Researcher: The binder covers a surface of strands, neighbouring loops and a helical stretch near the C-terminus of its target, a DWNN domain-containing protein from jawed vertebrates.

The target sequence is: MAHIHYKFSSKLSYDTVVFDGPNISLTDLKKQIMGREKLRAGDCDLQIINAQTKEEFTEDGGHIPKGSSVIVRRIPLIGVKSSSNSRFVDRQNANVLGFFL

The starting design, a 93-residue minibinder, is: NIIRQILIFLFVLQDIMDKLVEGELSKKKFKKKLKKLAKFAKEMLDEKDYSKLKKAIEKADDESDVESILRQLQEVDKQAQKVLNKAREEEEQ

Predicted starting complex, target first:
């Protein structure tokens, strides 16, 4: 049995994901974390960062070795639809945050 | 749309907690942000759902150390996620 240790950026303590094999794909890791935390993929994505190197795991990089520690941050999927031009989702999210903060 | 409003609430709350963990938020600024967050929750939720979040928010406001504040804010997060999941289940029905 292999483990990934994860901590949400908003928490002080780590939790563990258990899997078979020498590594886990980024997609599968996100699915397992979302399942444990009862998060819906339609509501958010996850940013996964190597806790040691501080480098973000991206879809191109793919796999996280067993025994890794990662920092997890929720990325909300809040957007404004536009039929003629796609508005930047990141810009709209930043504007909403600034408005409430 | 209630689902969008809860998602905004959760994202703002995550940002506050992140800054507390990193030591990047003064208690004065924290108190201001918490008041705005409570007002937003009051406006978006019915009284039943708001009362649960209000209790946890008030406990976070009463705490003096970061670890205790974060525990109460994580309870706020949990309660807000329950409201979100309930709203999503109703949408599916």
């Amino acid at each position: 049995m292999a483990h990934i240790h994860y901590k949400f950026s908003s928490k002080l303590s780590y939790d563990t994901v258990v899997f078979d094999g020498p590594n886990i794909s980024l997609t599968d890791l996100k699915k397992q974390i979302m399942g444990r935390e009862k998060l819906r993929a339609g509501d958010c994505d996850l940013q996964i960062i190597n806790a040691q190197t501080k480098e973000e795991f991206t879809e191109d990089g793919g796999h996280i070795p067993k025994g890794s520690s990662v920092i997890v941050r929720r990325i909300p999927l809040i957007g404004v639809k536009s039929s003629s031009n796609s508005r930047f989702v990141d810009r709209q999210n930043a504007n909403v945050l600034g408005f409430f903060l | 749309n209630i689902i969008r409003q809860i998602l905004i609430f959760l994202f703002v709350l995550q940002d506050i907690m992140d800054k507390l963990v990193e030591g990047e938020l003064s208690k004065k600024k924290f108190k201001k942000k918490l008041k705005k967050l409570a007002k937003f929750a009051k406006e978006m939720l019915d009284e039943k759902d708001y009362s649960k979040l209000k209790k946890a928010i008030e406990k976070a406001d009463d705490e003096s150390d970061v670890e205790s504040i974060l525990r109460q804010l994580q309870e706020v997060d949990k309660q807000a996620q329950k409201v979100l999941n309930k709203a999503r289940e109703e949408e599916e029905q």

How do the two meet?

Modeller: Binder helix 1 runs across the target's Ser9 and Ser10, the strand residues Arg73 and Arg74, and a hydrophobic area including Pro76 and Val96. Helix 2 meets the target's Phe100, while helix 4 reaches from its Leu12 to its Arg40 and Asp43. All structures and verdicts on interface quality here are computed, with no experiment behind them.

Researcher: What happens in the first round, with L70V in helix 4?

Modeller: The modelled interface deteriorates sharply. Valine still rests against target Leu12, as leucine does, but binder Val21 loses its contacts with target Ser10 and Leu12. The shorter, beta-branched side chain may support the packing around this loop less well. The starting design remains the current lead.

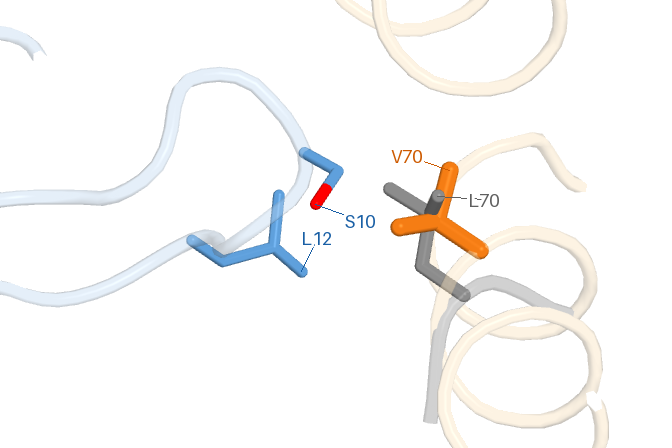
L70V beside target Ser10 and Leu12, with the old side chain in gray, the new one in orange and target residues in blue. Each close-up shows one of several predicted models, with close polar atoms joined by dashes; the description keeps to bonds found in a majority of the models.

Researcher: What about Q14M, in helix 1?

Modeller: It makes the modelled interface deteriorate and is dropped. Binder Gln14 hydrogen-bonds to both the backbone and side chain of target Arg74. Methionine lies against target Arg74 and Pro76 but makes neither bond. Other contacts come and go, though the likeliest cost is losing an amide that suits this polar stretch of strand.

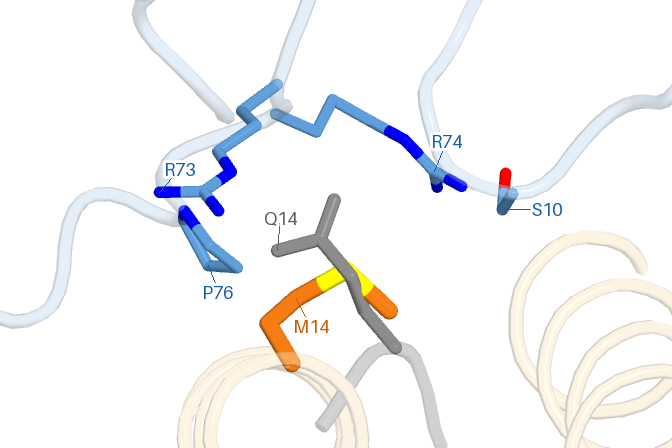
Q14M with target Arg73, Arg74 and Pro76.

Researcher: And V12A, on the same helix?

Modeller: The modelled interface holds steady. Binder Val12 only grazes target Leu97, Phe100 and Leu101, whereas alanine settles against Phe100, and binder Leu7 loses contact with target Ile78. A small side chain seems sufficient here, but the current lead keeps valine.

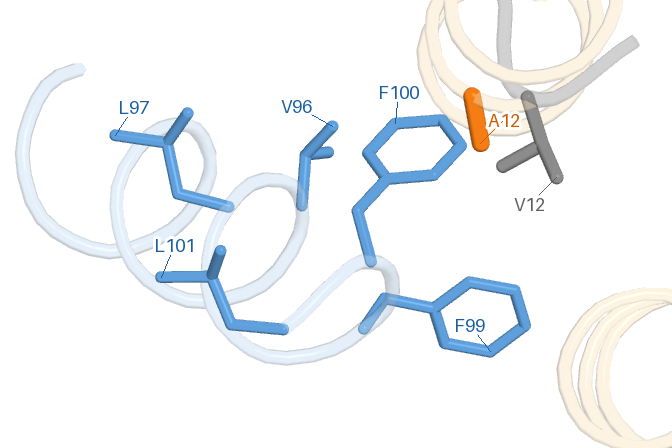
V12A near target Leu97, Phe100 and Leu101.

Researcher: How does N1S fare, at the binder's N-terminus?

Modeller: There is no appreciable change. Neither asparagine nor serine makes a lasting target contact from this loop position, which probably explains the indifference. The substitution is not carried forward.

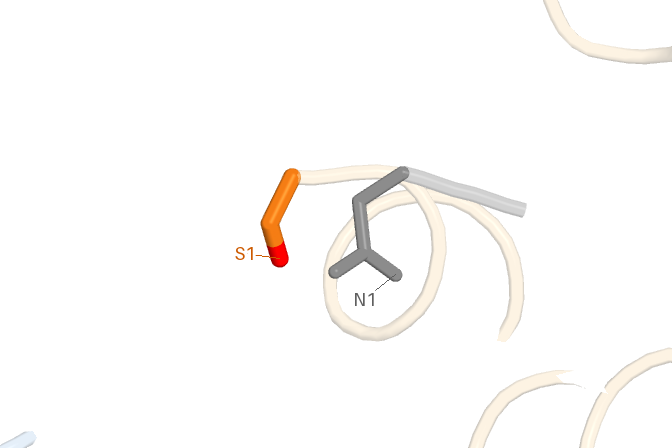
N1S, with no target residue close enough to be drawn.

Researcher: What does R4G do, early in helix 1?

Modeller: It leaves the modelled interface about level. Binder Arg4 leans on target Ile78, which glycine hardly reaches, so that contact appears to contribute little. The starting design is still the current lead.

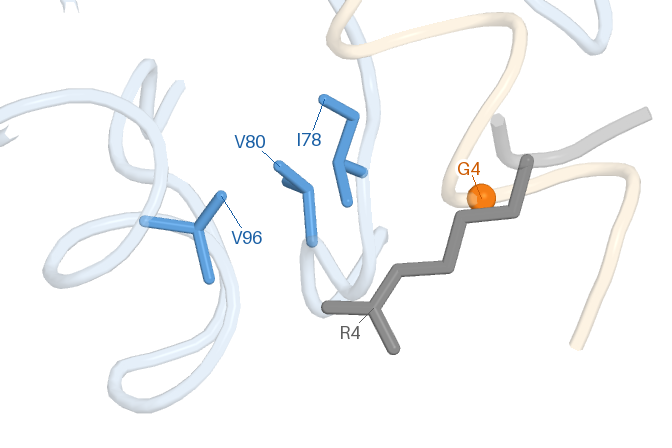
R4G with target Ile78, Val80 and Val96.

Researcher: What about D18E, further along that helix?

Modeller: The modelled interface improves, and this becomes the current lead. Glutamate keeps aspartate's hydrogen bond to target Ser9 and its salt bridge with target Arg73. It gives up a hydrogen bond to the target's Ser10 backbone, but now lies against Ser10 and Arg73 as well as Ser9. The extra methylene plausibly fills this site better while preserving the charge pairing.

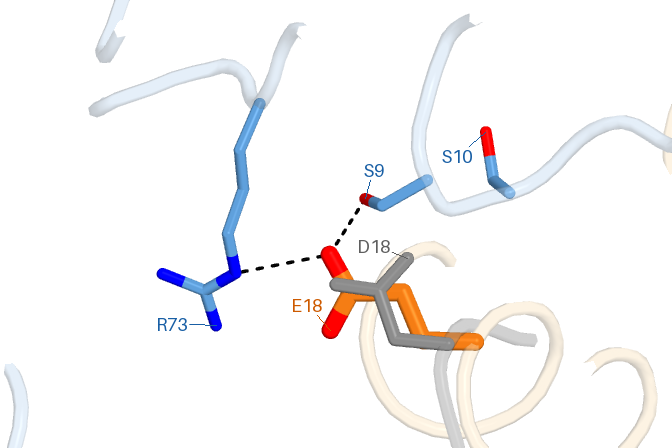
D18E with target Ser9, Ser10 and Arg73.

Researcher: With Glu18 in the binder, what comes of R88Y in helix 4?

Modeller: The modelled interface deteriorates. Binder Arg88 sits against target Arg40 and Asp43, forming a salt bridge with the aspartate despite the like charge nearby. Tyrosine touches both and hydrogen-bonds to Asp43, while binder Leu84 loses contact with that residue. A neutral hydrogen bond seems a poor replacement for the charge pair, and arginine stays.

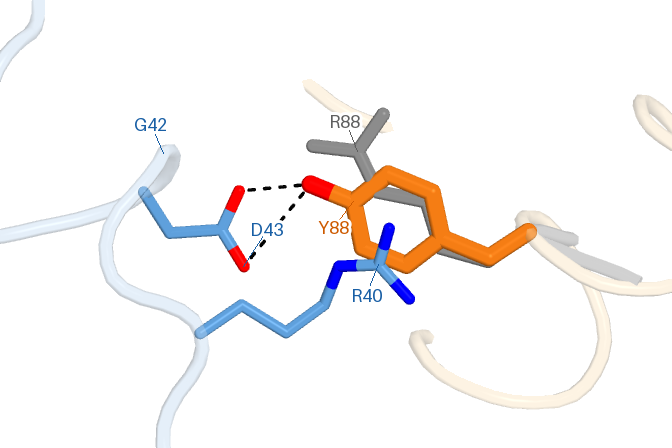
R88Y beside target Arg40, Gly42 and Asp43.

Researcher: And R88L at the same position?

Modeller: Here too the modelled interface deteriorates, leaving the current lead in place. Leucine retains only packing against target Asp43. Elsewhere, binder Val12 gains contact with target Phe100, but binder Leu7 leaves target Asp43 and binder Gln14 loses a hydrogen bond to target Arg74. Both replacements remove the salt bridge, suggesting that it outweighs any repulsion from target Arg40.

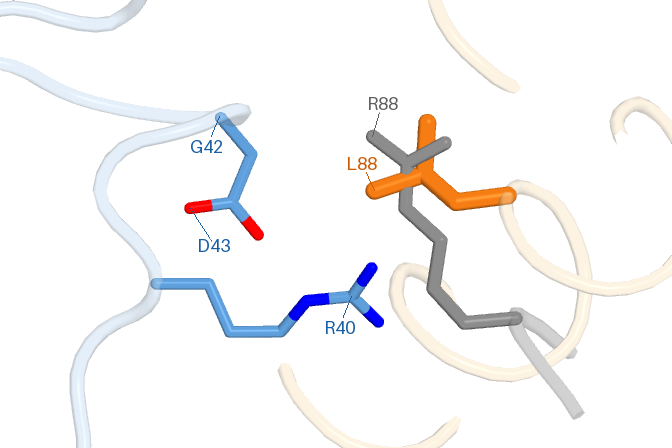
R88L beside target Arg40, Gly42 and Asp43.

Researcher: What is the result of I8P, in helix 1?

Modeller: This round improves the modelled interface. In the current lead, binder Ile8 contacts target Leu97; proline meets Val96 instead, and the pose shifts. Binder Phe11, Val12 and Phe40 gain contacts with target Arg74, Phe100 and Val96 respectively, while binder Arg4 and Leu7 come away from target Ile78. Proline usually strains a helix, but fairly near the start of this one it may encourage a better seating. The current lead now carries I8P and D18E.

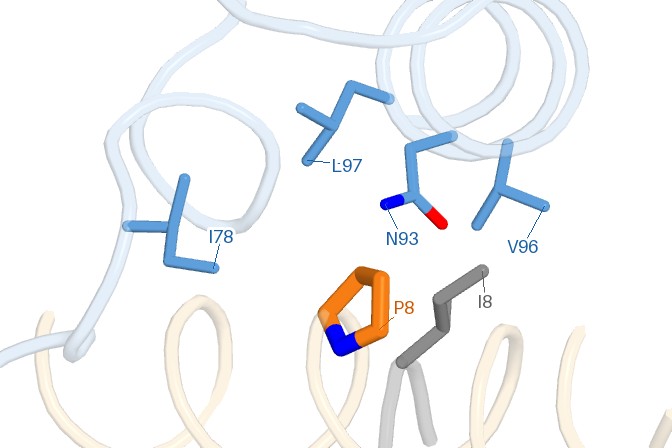
I8P among target Ile78, Asn93, Val96 and Leu97.

Researcher: How does V12I do on that background?

Modeller: The modelled interface deteriorates, so valine stays. Both side chains rest on target Phe100, and the contacts do not explain the difference. Since alanine is tolerated in the earlier pose, limited room for a larger residue is one possibility.

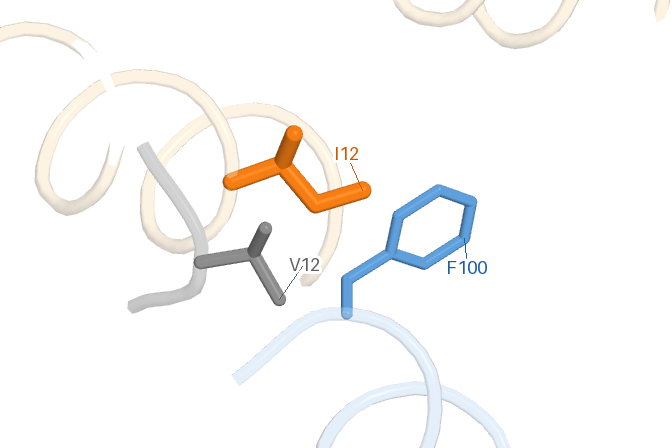
V12I next to target Phe100.

Researcher: And V21I, toward the end of helix 1?

Modeller: The result is much the same as the current lead, which is retained. Either residue nestles against target Ser10, Lys11 and Leu12. Binder Gln74 gains a hydrogen bond to the target's Ser10 backbone, and binder Arg88 loses its packing against target Asp43. This site appears to accept an extra carbon without profiting from it.

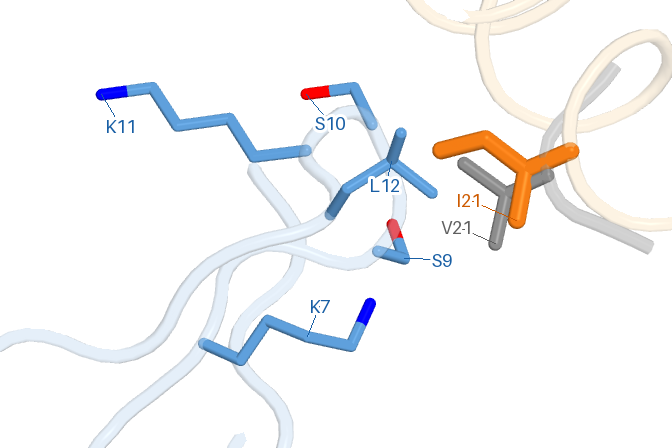
V21I with target Ser10, Lys11 and Leu12.

Researcher: R4G comes up again, now alongside I8P and D18E. What happens?

Modeller: Once more the modelled interface is essentially unchanged. In this pose, binder Arg4 only brushes target Asp90, Gln92 and Asn93, and glycine just skims Asn93. The side chain looks dispensable in both poses, although the current lead keeps it.

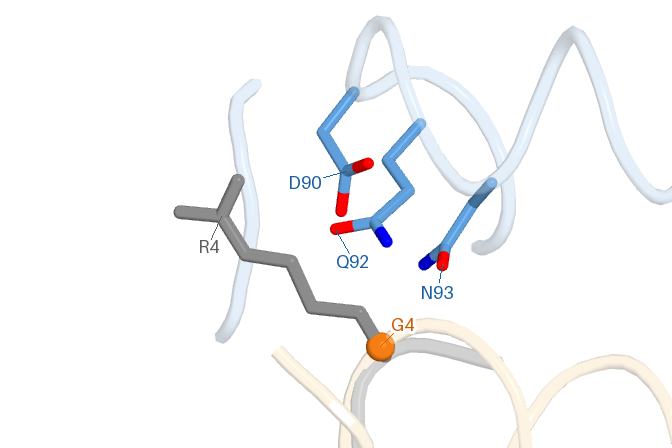
R4G near target Asp90, Gln92 and Asn93.

Researcher: What about Q74R, in the binder's helix 4?

Modeller: The modelled interface deteriorates badly, and the substitution is discarded. Both glutamine and arginine lie against target Lys11, so the contacts alone show no cause. Placing a long, positively charged side chain beside that lysine could bring repulsion or crowding.

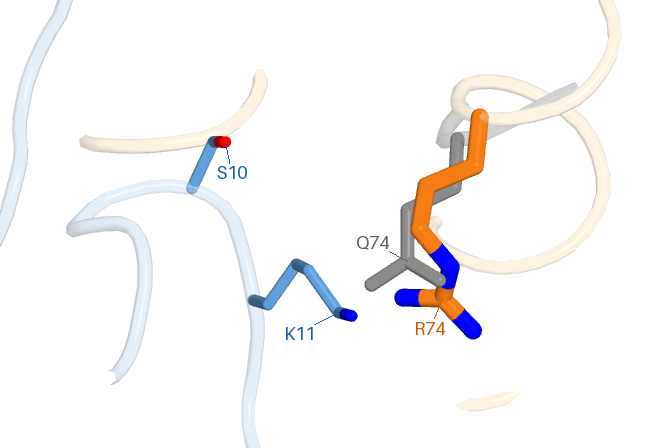
Binder Q74R beside target Ser10 and Lys11.

Researcher: How does K36L turn out, in helix 2?

Modeller: It makes little difference and is not adopted. Binder Lys36 lies against target Phe100, as a lysine's hydrocarbon stem can, whereas leucine makes only glancing contact. A more hydrophobic residue does not necessarily reach a hydrophobic partner better.

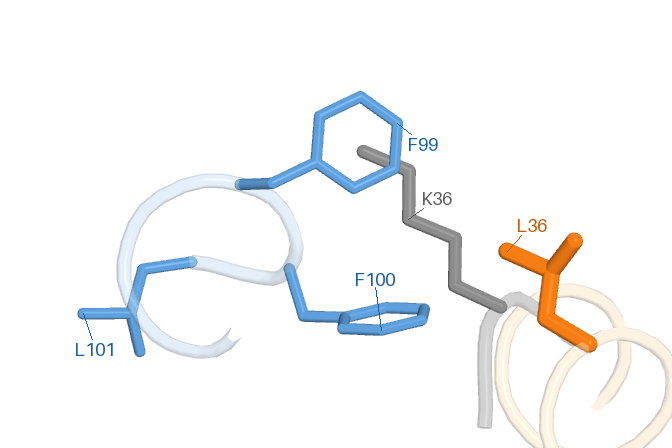
K36L with target Phe99, Phe100 and Leu101.

Researcher: Back in helix 4, what does Q74S do?

Modeller: The modelled interface stays about even, and the current lead keeps glutamine. Serine scarcely reaches target Lys11, so glutamine's packing there seems unnecessary. That suggests the trouble with arginine is the charge or bulk it adds.

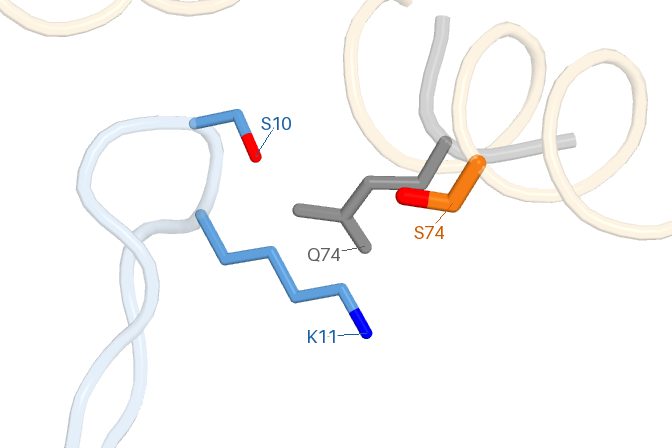
Binder Q74S beside target Ser10 and Lys11.

Researcher: And the charge reversal E43R, in helix 2?

Modeller: No real change follows. Binder Glu43 has no persistent target contact, and arginine only brushes target Phe99. The position is probably too peripheral for its charge to matter, and glutamate stays.

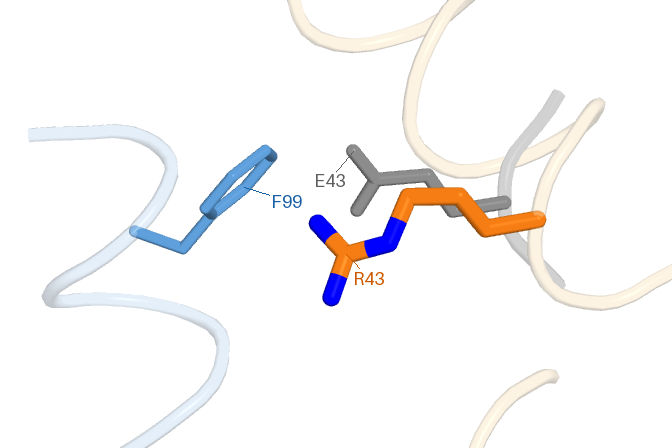
E43R near target Phe99.

Researcher: What comes of L7Q, in helix 1?

Modeller: The modelled interface neither improves nor deteriorates noticeably. Leucine's packing against target Asp43 gives way to a hydrogen bond from glutamine to that residue's backbone. The trade appears even, and the current lead retains Leu7.

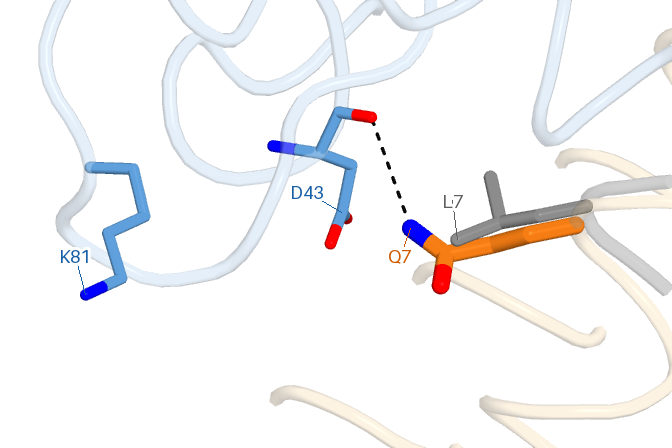
L7Q with target Asp43 and Lys81.

Researcher: How about F40A, in helix 2?

Modeller: This round also ends about level. Binder Phe40 sits against target Val96 and Phe99, while alanine has no stable contact, and binder Pro8 loses Val96 too. The contacts do not explain why removing a whole ring costs so little; this patch may bear less of the load than it appears to. Phenylalanine is retained.

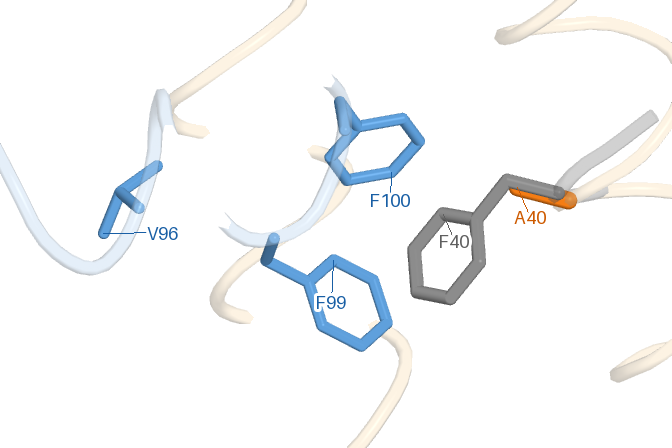
F40A with target Val96, Phe99 and Phe100.

Researcher: What does L10W do, in helix 1?

Modeller: The modelled interface deteriorates steeply. Binder Leu10 hardly reaches target Arg74, whereas tryptophan presses against Arg74, Ile75 and Pro76, and the pose shifts. New contacts form with target Ile78 and Leu97, but binder Leu7, Pro8 and Phe11 lose target Asp43, Val96 and Arg74 respectively. The bulky ring probably pushes the helix out of a more favorable seating, and it is not kept.

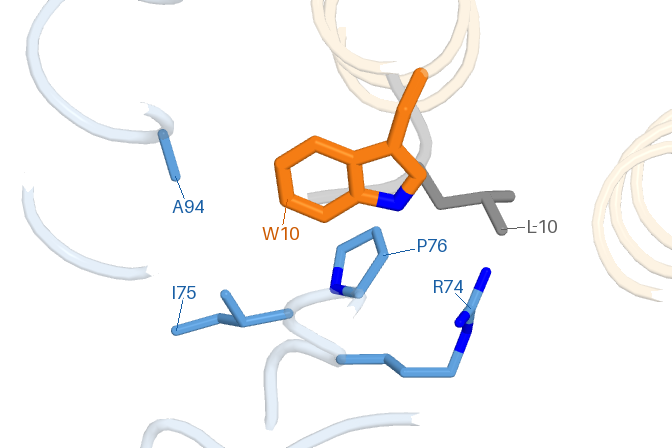
L10W with target Arg74, Ile75 and Pro76.

Researcher: Which design comes out best overall?

Modeller: The one carrying I8P and D18E. Its modelled interface improves greatly on the starting design and is predicted with confidence.

Its sequence is: NIIRQILPFLFVLQDIMEKLVEGELSKKKFKKKLKKLAKFAKEMLDEKDYSKLKKAIEKADDESDVESILRQLQEVDKQAQKVLNKAREEEEQ

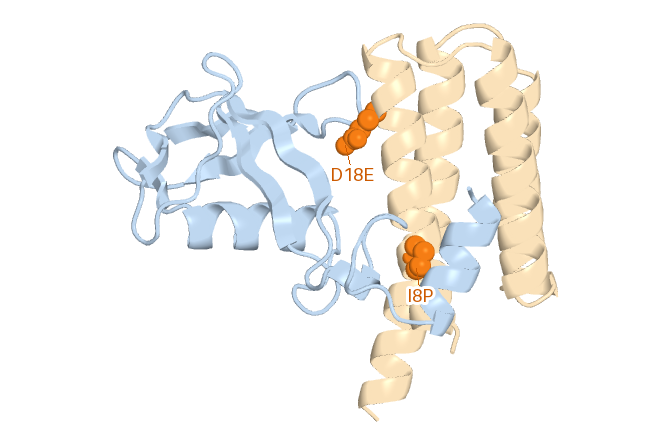
The whole final complex, with the target in pale blue, the binder in pale orange and the I8P and D18E side chains as orange spheres.

Researcher: So what does this target want from a binder?

Modeller: The predictions favor a helix with well-matched polar side chains facing the target's strand and serine loop. That means glutamate at binder position 18 for target Ser9 and Arg73, and glutamine at 14 to hydrogen-bond with target Arg74. On helix 4, they favor arginine at 88 to pair with target Asp43, and leucine over valine at 70 against target Leu12. Proline at binder position 8 suits the area around target Val96, though its benefit comes with a change of pose and may be particular to this scaffold. Binder Phe11 against target Pro76, and the salt bridges from binder Asp77 and Glu92 to target Arg74 and Arg40, appear in both the starting and final designs, but no substitution tests them.

Binder positions 1, 4, 7, 21, 36, 40 and 43 each tolerate the replacement tried, and small residues are accepted at 12 and 74. The predictions argue against tryptophan at binder position 10, isoleucine at 12 and arginine at 74 beside target Lys11, and against trading the hydrogen bonds at 14 or the salt bridge at 88 for more hydrophobic side chains.